An isoleucine juts from a helix at the middle of this binding site, with a phenylalanine nearby and glutamates to either side. The target is a Chryseobacterium nuclease of the HNH/ENDO VII superfamily with a conserved AHH motif, possibly a single domain of the protein, and the binder is an 87-residue helical minibinder. All the complexes here are models, and the binding outcomes are predicted from them, not measured.

Target sequence: MAKEFEQAHHLIPIELITNQKVGEFIRKAINGGFEFNGKINAKWLKQFSSKFEHLKDGVHASHPQYTNRVVDFIENTVKTELGKSLSQVSKQEAKEVLEIVSQSLDEIITVNKNMKINDIIF

Starting binder: SAERKARYKAPFGYHTLRNQMEASGFSPEALARFEALFEENSGGGDYLKAFLSPEFREEVIRLIREAAPDPETAERLAELAELFFRV

Backbone model:
């Protein structure tokens, strides 16, 4: 019998803090005030009982395509709108970029509520 | 500031909508129409200028509703577009 429960999910995944491409940028944003463990970066997702829970969907390693798309989001935004490398961005700019990334991911996941996050194209 | 955040969000909106339309089964002609609407309203690739344009907003919603392969997809992508337009 399936049971419904909720599990907190980082919109920008925790493994990105040490990611080779964006980790330094994310740490800079945190130093600039981005609340990585705050509500802005959290989304509660419904899960079913362990009988049908295929990956403990809250485990960051279970959505590698989602994680890669988030990296691309961050890199493309900085290149396109700031015209800078990630290392050239100020702490305040980095904070604001991540706030918009988190907000956009929340909206994308909400609209695609019947899909696993790893399958959502963006 | 709110202006900077809007400028960061608009490119997310463009690329997400384009990619979602493609993944959701919009025809190549519909995708080309979306890209043309952007070019017509962006003043040379300015994402925020396009996303603030009432003409772009209206035409994108119309395109989504007319060209989507089914009503559920139309509703979903129209909602997504409205969220990105509210930068």
């Amino acid at each position: 019998m399936a049971k419904e429960f909720e599990q907190a999910h980082h919109l920008i995944p925790i493994e990105l803090i040490t990611n080779q491409k964006v980790g330094e940028f994310i740490r800079k944003a945190i130093n600039g005030g981005f609340e990585f463990n705050g509500k802005i970066n959290a989304k509660w997702l419904k899960q079913f009982s362990s009988k049908f829970e295929h990956l403990k969907d809250g485990v960051h390693a279970s959505h590698p395509q989602y994680t890669n798309r988030v990296v691309d989001f961050i890199e493309n935004t900085v290149k396109t709108e700031l015209g800078k490398s990630l290392s050239q961005v100020s702490k305040q700019e980095a904070k604001e970029v991540l706030e918009i990334v988190s907000q956009s991911l929340d909206e994308i996941i909400t609209v695609n509520k019947n899909m696993k996050i790893n399958d959502i194209i963006f | 500031s709110a202006e900077r955040k809007a400028r960061y969000k608009a490119p997310f909106g463009y690329h997400t909508l384009r990619n979602q339309m493609e993944a959701s089964g919009f025809s190549p002609e519909a995708l080309a129409r979306f890209e043309a609407l952007f070019e017509e309203n962006s003043g040379g690739g300015d994402y925020l200028k396009a996303f603030l344009s009432p003409e772009f907003r209206e035409e994108v919603i119309r395109l989504i509703r007319e060209a989507a392969p089914d009503p559920e997809t139309a509703e979903r992508l129209a909602e997504l577009a409205e969220l990105f337009f509210r930068v």

That isoleucine is the target's Ile100, and the binder's first helix covers it with Lys5, Tyr8, Lys9 and Phe12. The binder's fifth helix lies over a neighboring patch formed by the target's Ile108 and Val111. Each candidate is compared with the baseline, the best design up to that point.

E79L/L80M, in the fifth helix, is predicted to be harmful. The binder's Leu79 rests on the target's Val111 as the glutamate did, so the extra hydrophobicity buys no new partner. Met80 also keeps Val111 but lets go of Ile108, which the leucine reached. Either change could be responsible, and neither is kept.

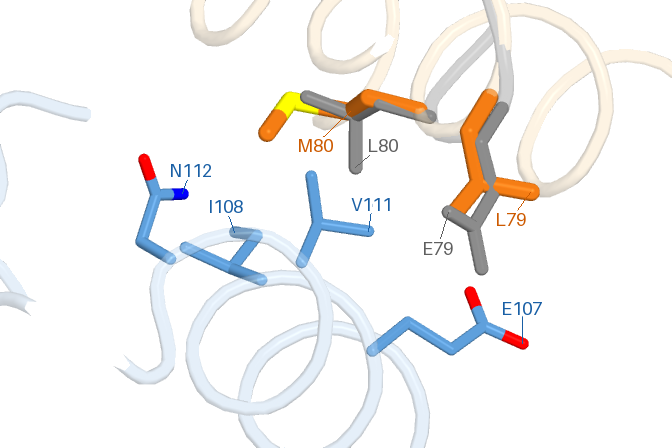
L80M and E79L beside the target's Glu107, Ile108, Val111 and Asn112, with old side chains in gray, new ones in orange and target residues in blue. Each close-up shows one of several predicted models, with close polar atoms joined by dashes; a bond that most other predictions lack is treated as absent in the text.

R4F/F12V is predicted to be very harmful. The binder's Phe4 lies against the target's Leu82, Glu93 and Glu96, but cannot replace the arginine's salt bridge to Glu96. Further along the first helix, Phe12 spanned the target's Phe73, Thr77, Ile100 and Val101, whereas valine reaches only Phe73. A lost charge pair and an underfilled pocket are both plausible costs.

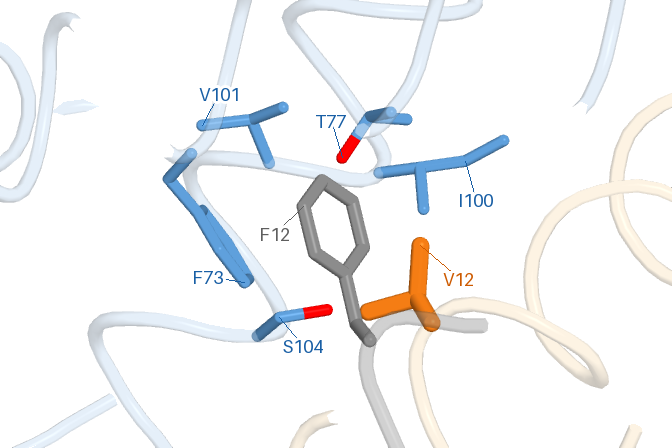
F12V among the target's Phe73, Thr77, Ile100, Val101 and Ser104.

For H15R/T73I, the prediction is helpful. The binder's His15 had no stable partner, but the longer, positively charged arginine forms a salt bridge with the target's Asp72, leans on Phe73 and hydrogen-bonds to the backbone of Phe122. Binder position 73, in the fifth helix, has no steady contact as either threonine or isoleucine. Arg15 is therefore the likelier source of the gain, though it is not tested alone. The binder's Gln20 loses a hydrogen bond to the target's Asn112 along the way. Both changes enter the baseline.

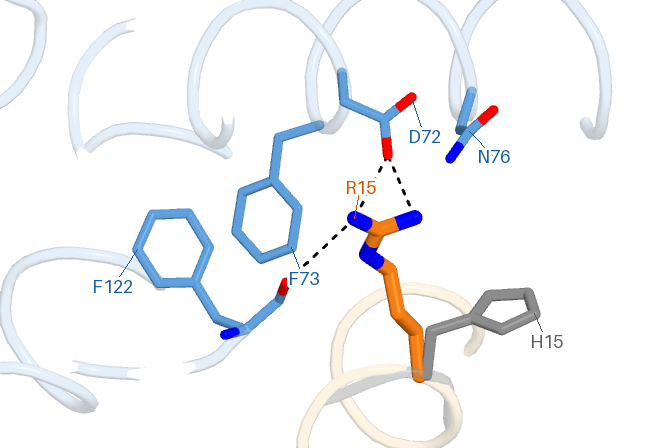
H15R with the target's Asp72, Phe73, Asn76 and Phe122.

S1I/F12G is predicted to be severely harmful. The binder's N-terminal serine made a backbone hydrogen bond to the target's Glu96, which disappears with isoleucine. Gly12 has no side chain to put in the pocket, and glycine also tends to destabilize a helix. The whole binder shifts, and its Lys5 loses the salt bridge to the target's Glu99. I suspect the emptied pocket most, but the two changes cannot be separated.

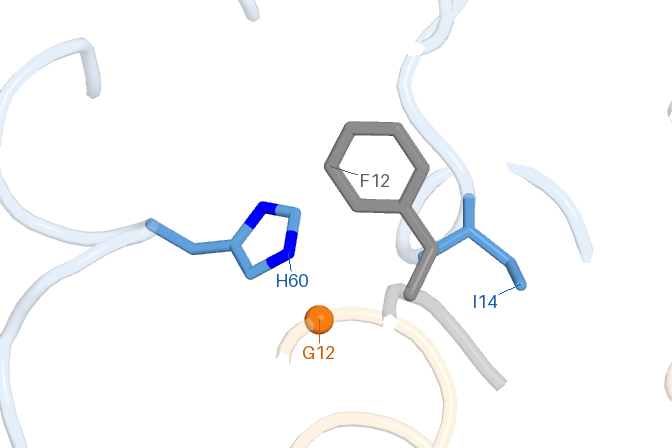
F12G, with the old binder laid onto the new pose and the target's Ile14 and His60 drawn.

With R4P/F84L, the predicted effect is very harmful. Proline at binder position 4 only grazes the target's Glu96, giving up the salt bridge and removing a backbone NH near the start of the helix. In the fifth helix, Phe84 covered the target's Ser104 and Ile108, while the smaller leucine merely brushes Glu107. Each helix loses a hold, and either loss could matter.

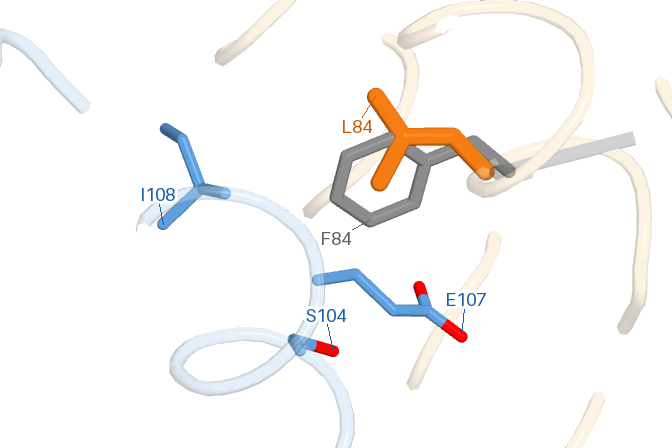
F84L near the target's Ser104, Glu107 and Ile108.

A23I/E79Q is predicted to be strongly harmful. The binder's Ala23 sat snugly against Ile121 in the target's C-terminal loop, yet the bulkier isoleucine makes only glancing contact with it and with Asn112. Gln79 moves from the target's Val111 to Glu107. The pose shifts, and the binder's distant Arg4 and Lys5 lose their salt bridges to Glu96 and Glu99. That displacement may be the real cost, whichever change sets it off.

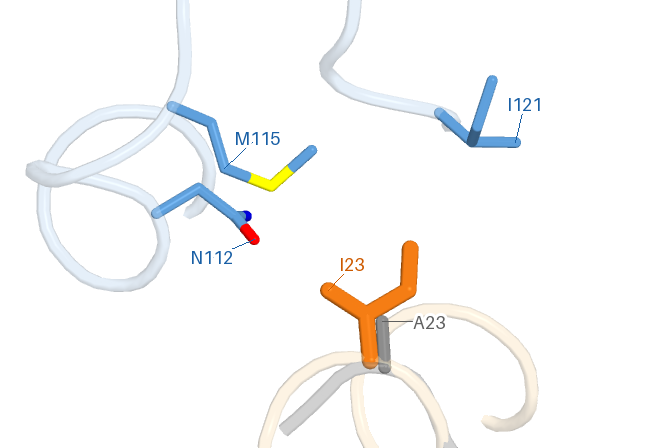
A23I, with the old binder laid onto the new pose, beside the target's Asn112, Met115 and Ile121.

K9R on its own is predicted to be very harmful. The binder's lysine laid its aliphatic stem on the target's Ile100 and paired its tip with Glu107. Arginine keeps the salt bridge but leaves Ile100, and the binder's Phe12 comes away from Thr77 and Ile100 as well. The broader guanidinium group may disturb the neighboring packing even though the charge is conserved.

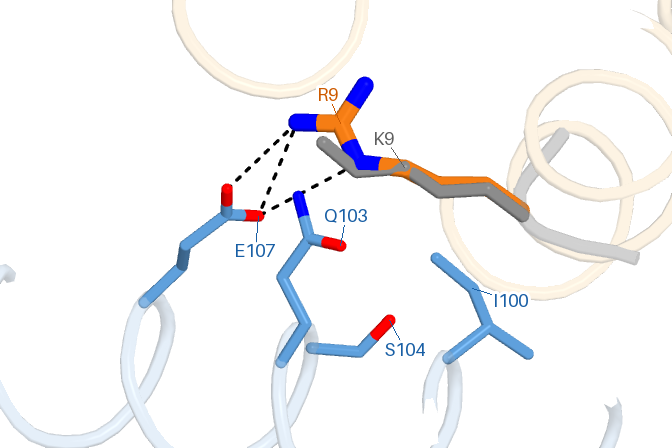
K9R with the target's Ile100, Gln103, Ser104 and Glu107.

F12Q, another single change, is predicted to be helpful. The glutamine gives up some of the ring's nonpolar contact but still lies against the target's Phe73, and its amide hydrogen-bonds to Thr77 and Ser104. The pocket thus has hydroxyl groups that phenylalanine could not satisfy. Glutamine presumably works because it has both the polarity to use them and the reach that valine and glycine lack. The binder's Pro11 and Tyr47 also settle against the target's Thr80, while Arg15 loses its hydrogen bond to Phe122. Gln12 joins the baseline.

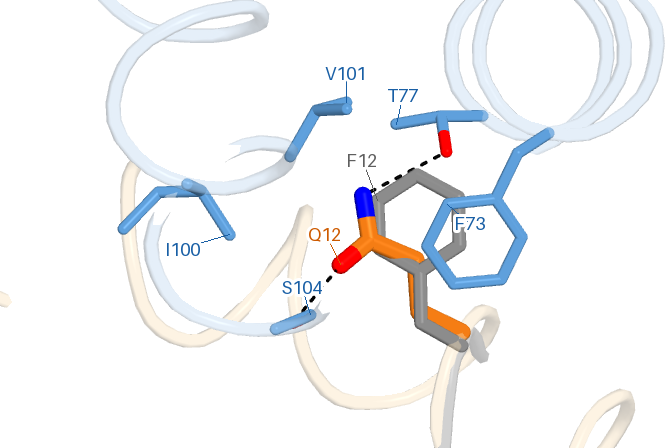
F12Q among the target's Phe73, Thr77, Ile100, Val101 and Ser104.

K5R/L83D is predicted to be harmless, with no gain either. The binder's Arg5 keeps the lysine's salt bridge to the target's Glu99 and its contact with Ile100, though it approaches the positive Lys95. Asp83 stays against the target's Glu107, as the leucine did, now placing acid beside acid. Perhaps solvent screens these like charges at the edge of the interface. The baseline stands.

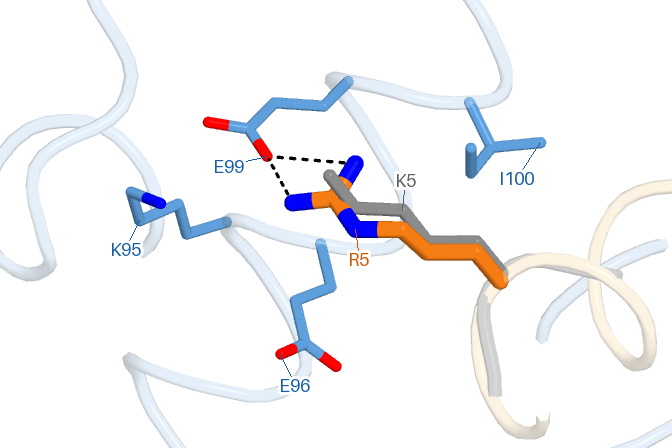
K5R with the target's Lys95, Glu96, Glu99 and Ile100.

Q20F is predicted to be severely harmful. The binder's Gln20 hydrogen-bonded to the backbone of the target's Ile121, which a phenyl ring cannot do. The new complex is too uncertain to read contacts from, so I can only infer that the ring is too bulky here or leaves that backbone group without a partner.

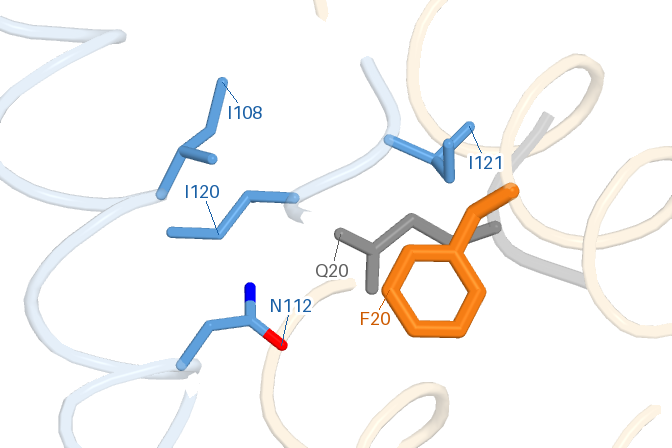
Q20F near the target's Ile108, Asn112, Ile120 and Ile121.

The pair P11A/R65K is predicted to be helpful. The binder's Ala11 keeps the proline's contact with the target's Glu81 but drops Thr80, and position 65, in the fourth helix, has no steady target contact before or after. The gains appear along the first helix, where Arg7 meets the target's Glu81, Gln12 meets Ile100 and Arg15 meets Asn76. Removing a proline may let that helix seat more evenly, although a contribution from Lys65 cannot be excluded. Both changes are carried forward.

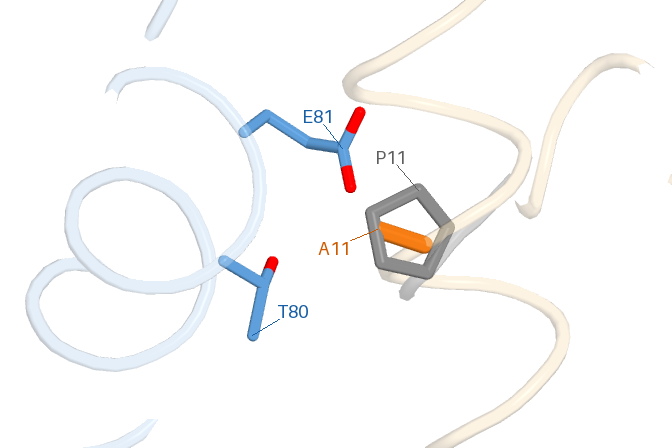
P11A beside the target's Thr80 and Glu81.

Y8L/K9R is predicted to be harmful. The binder's Tyr8 stretched across the target's Thr77, Glu81, Leu82, Glu96, Val97 and Ile100, and leucine retains only Thr77, Val97 and Ile100. Arg9 looks well placed this time, touching Ile100 and Gln103, hydrogen-bonding to Ser104 and pairing with Glu107. However, the binder's Gln12 pulls away from Ile100 and Val101. Losing the ring may hurt, but so may the arginine, which both times coincides with position 12 leaving Ile100.

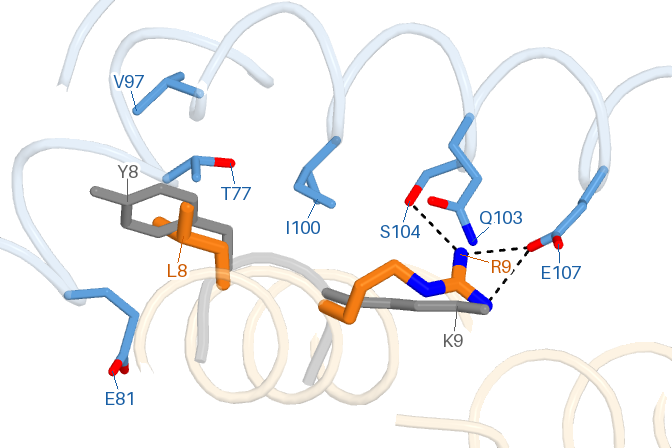
Y8L and K9R with the target's Thr77, Glu81, Val97, Ile100, Gln103, Ser104 and Glu107.

Y47K, in the third helix, is harmless by prediction. The binder's tyrosine only skimmed the target's Thr80 and Glu81. Lysine forms a salt bridge with Glu81, but the binder's Arg7 loses its contact with that same glutamate. This looks like one partner replacing another, and the change is not adopted.

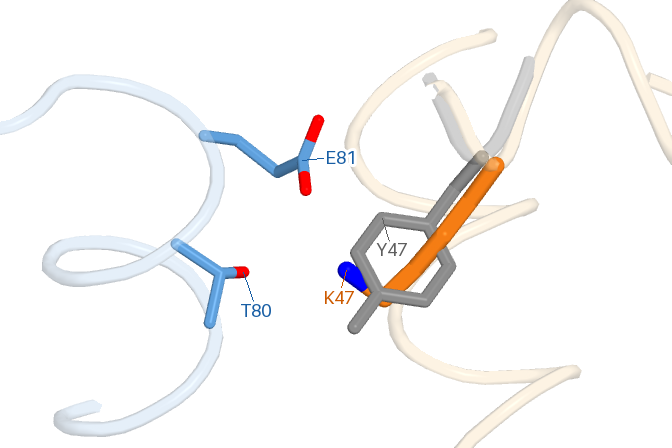
Y47K beside the target's Thr80 and Glu81.

R7N/A23F is predicted to be harmless. The binder's shorter Asn7 hardly reaches the target's Glu81, where the arginine rested, and Phe23 lies on Ile121 as the alanine did. Position 23 can apparently hold a large side chain, so bulk alone is unlikely to explain the earlier result with isoleucine. The baseline is unchanged.

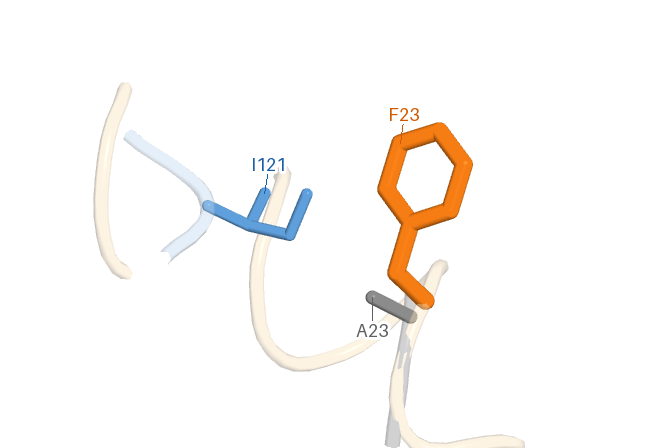
A23F against the target's Ile121.

For A11L/L80S, the predicted effect is harmless. The binder's Leu11 extends beyond the target's Glu81 to Thr77 and Thr80, while Ser80 abandons Ile108 and keeps only a faint touch on Val111. A gain may be offsetting a loss, or both positions may be tolerant. Either way, losing that Ile108 contact need not be costly, which weakens it as an explanation for E79L/L80M. Neither change is kept.

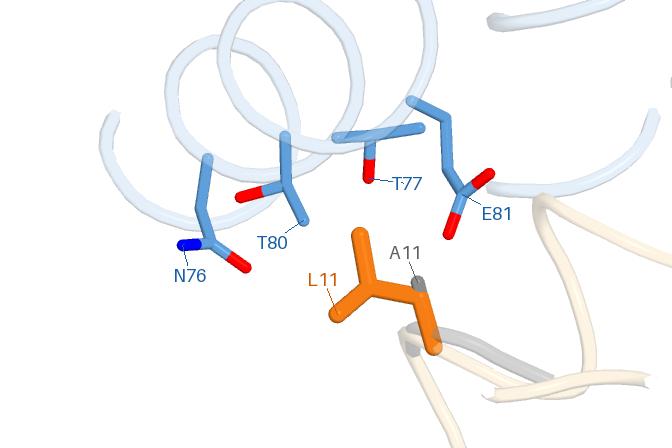
A11L with the target's Asn76, Thr77, Thr80 and Glu81.

R76N/L83I is predicted to be harmless. The binder's Arg76 lay over the target's Val111 and hydrogen-bonded to Asn112, and the shorter asparagine scarcely reaches either. Ile83 meets the target's Glu107 just as leucine did. The binder's Lys9 also slips off Ile100 without evident cost. The contacts Arg76 made seem dispensable, and the baseline stays.

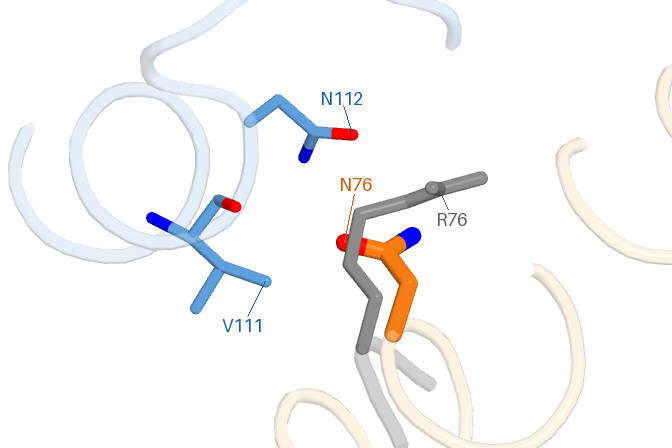
R76N near the target's Val111 and Asn112.

The best design overall carries P11A/F12Q/H15R/R65K/T73I. It is predicted to bind far better than the starting design, and its modeled interface is confident.

Final binder: SAERKARYKAAQGYRTLRNQMEASGFSPEALARFEALFEENSGGGDYLKAFLSPEFREEVIRLIKEAAPDPEIAERLAELAELFFRV

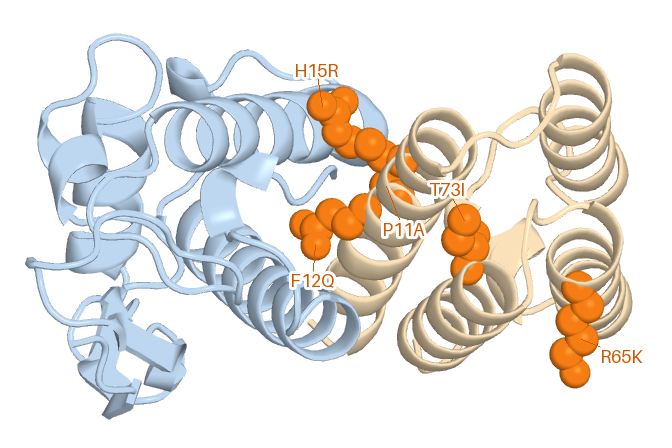
The whole final complex, with the target in pale blue, the binder in pale orange and the side chains that differ from the start as orange spheres.

The predictions favor a binder whose first helix carries the interface with side chains matched to a partly polar surface. The clearest preferences come from single changes. Binder position 12 does best with glutamine, which reaches the target's Phe73, Ile100 and Val101 while hydrogen-bonding to Thr77 and Ser104. Position 9 favors lysine over arginine between Ile100 and Glu107, and position 20 favors glutamine over phenylalanine against the backbone of Ile121.

Paired changes suggest, less firmly, keeping the binder's Tyr8 across the target's Leu82, Val97 and Ile100, and Phe84 over Ser104 and Ile108. They also support arginine at 15 beside Phe73 and Phe122, alanine rather than proline at 11, and positive side chains at 4 and 5 facing Glu96 and Glu99. Binder positions 7, 47, 76 and 83 appear forgiving, while both replacements of Glu79 come in harmful pairs. The models argue against short side chains at 12, proline within the first helix, and added hydrophobic bulk at the expense of a hydrogen bond or salt bridge.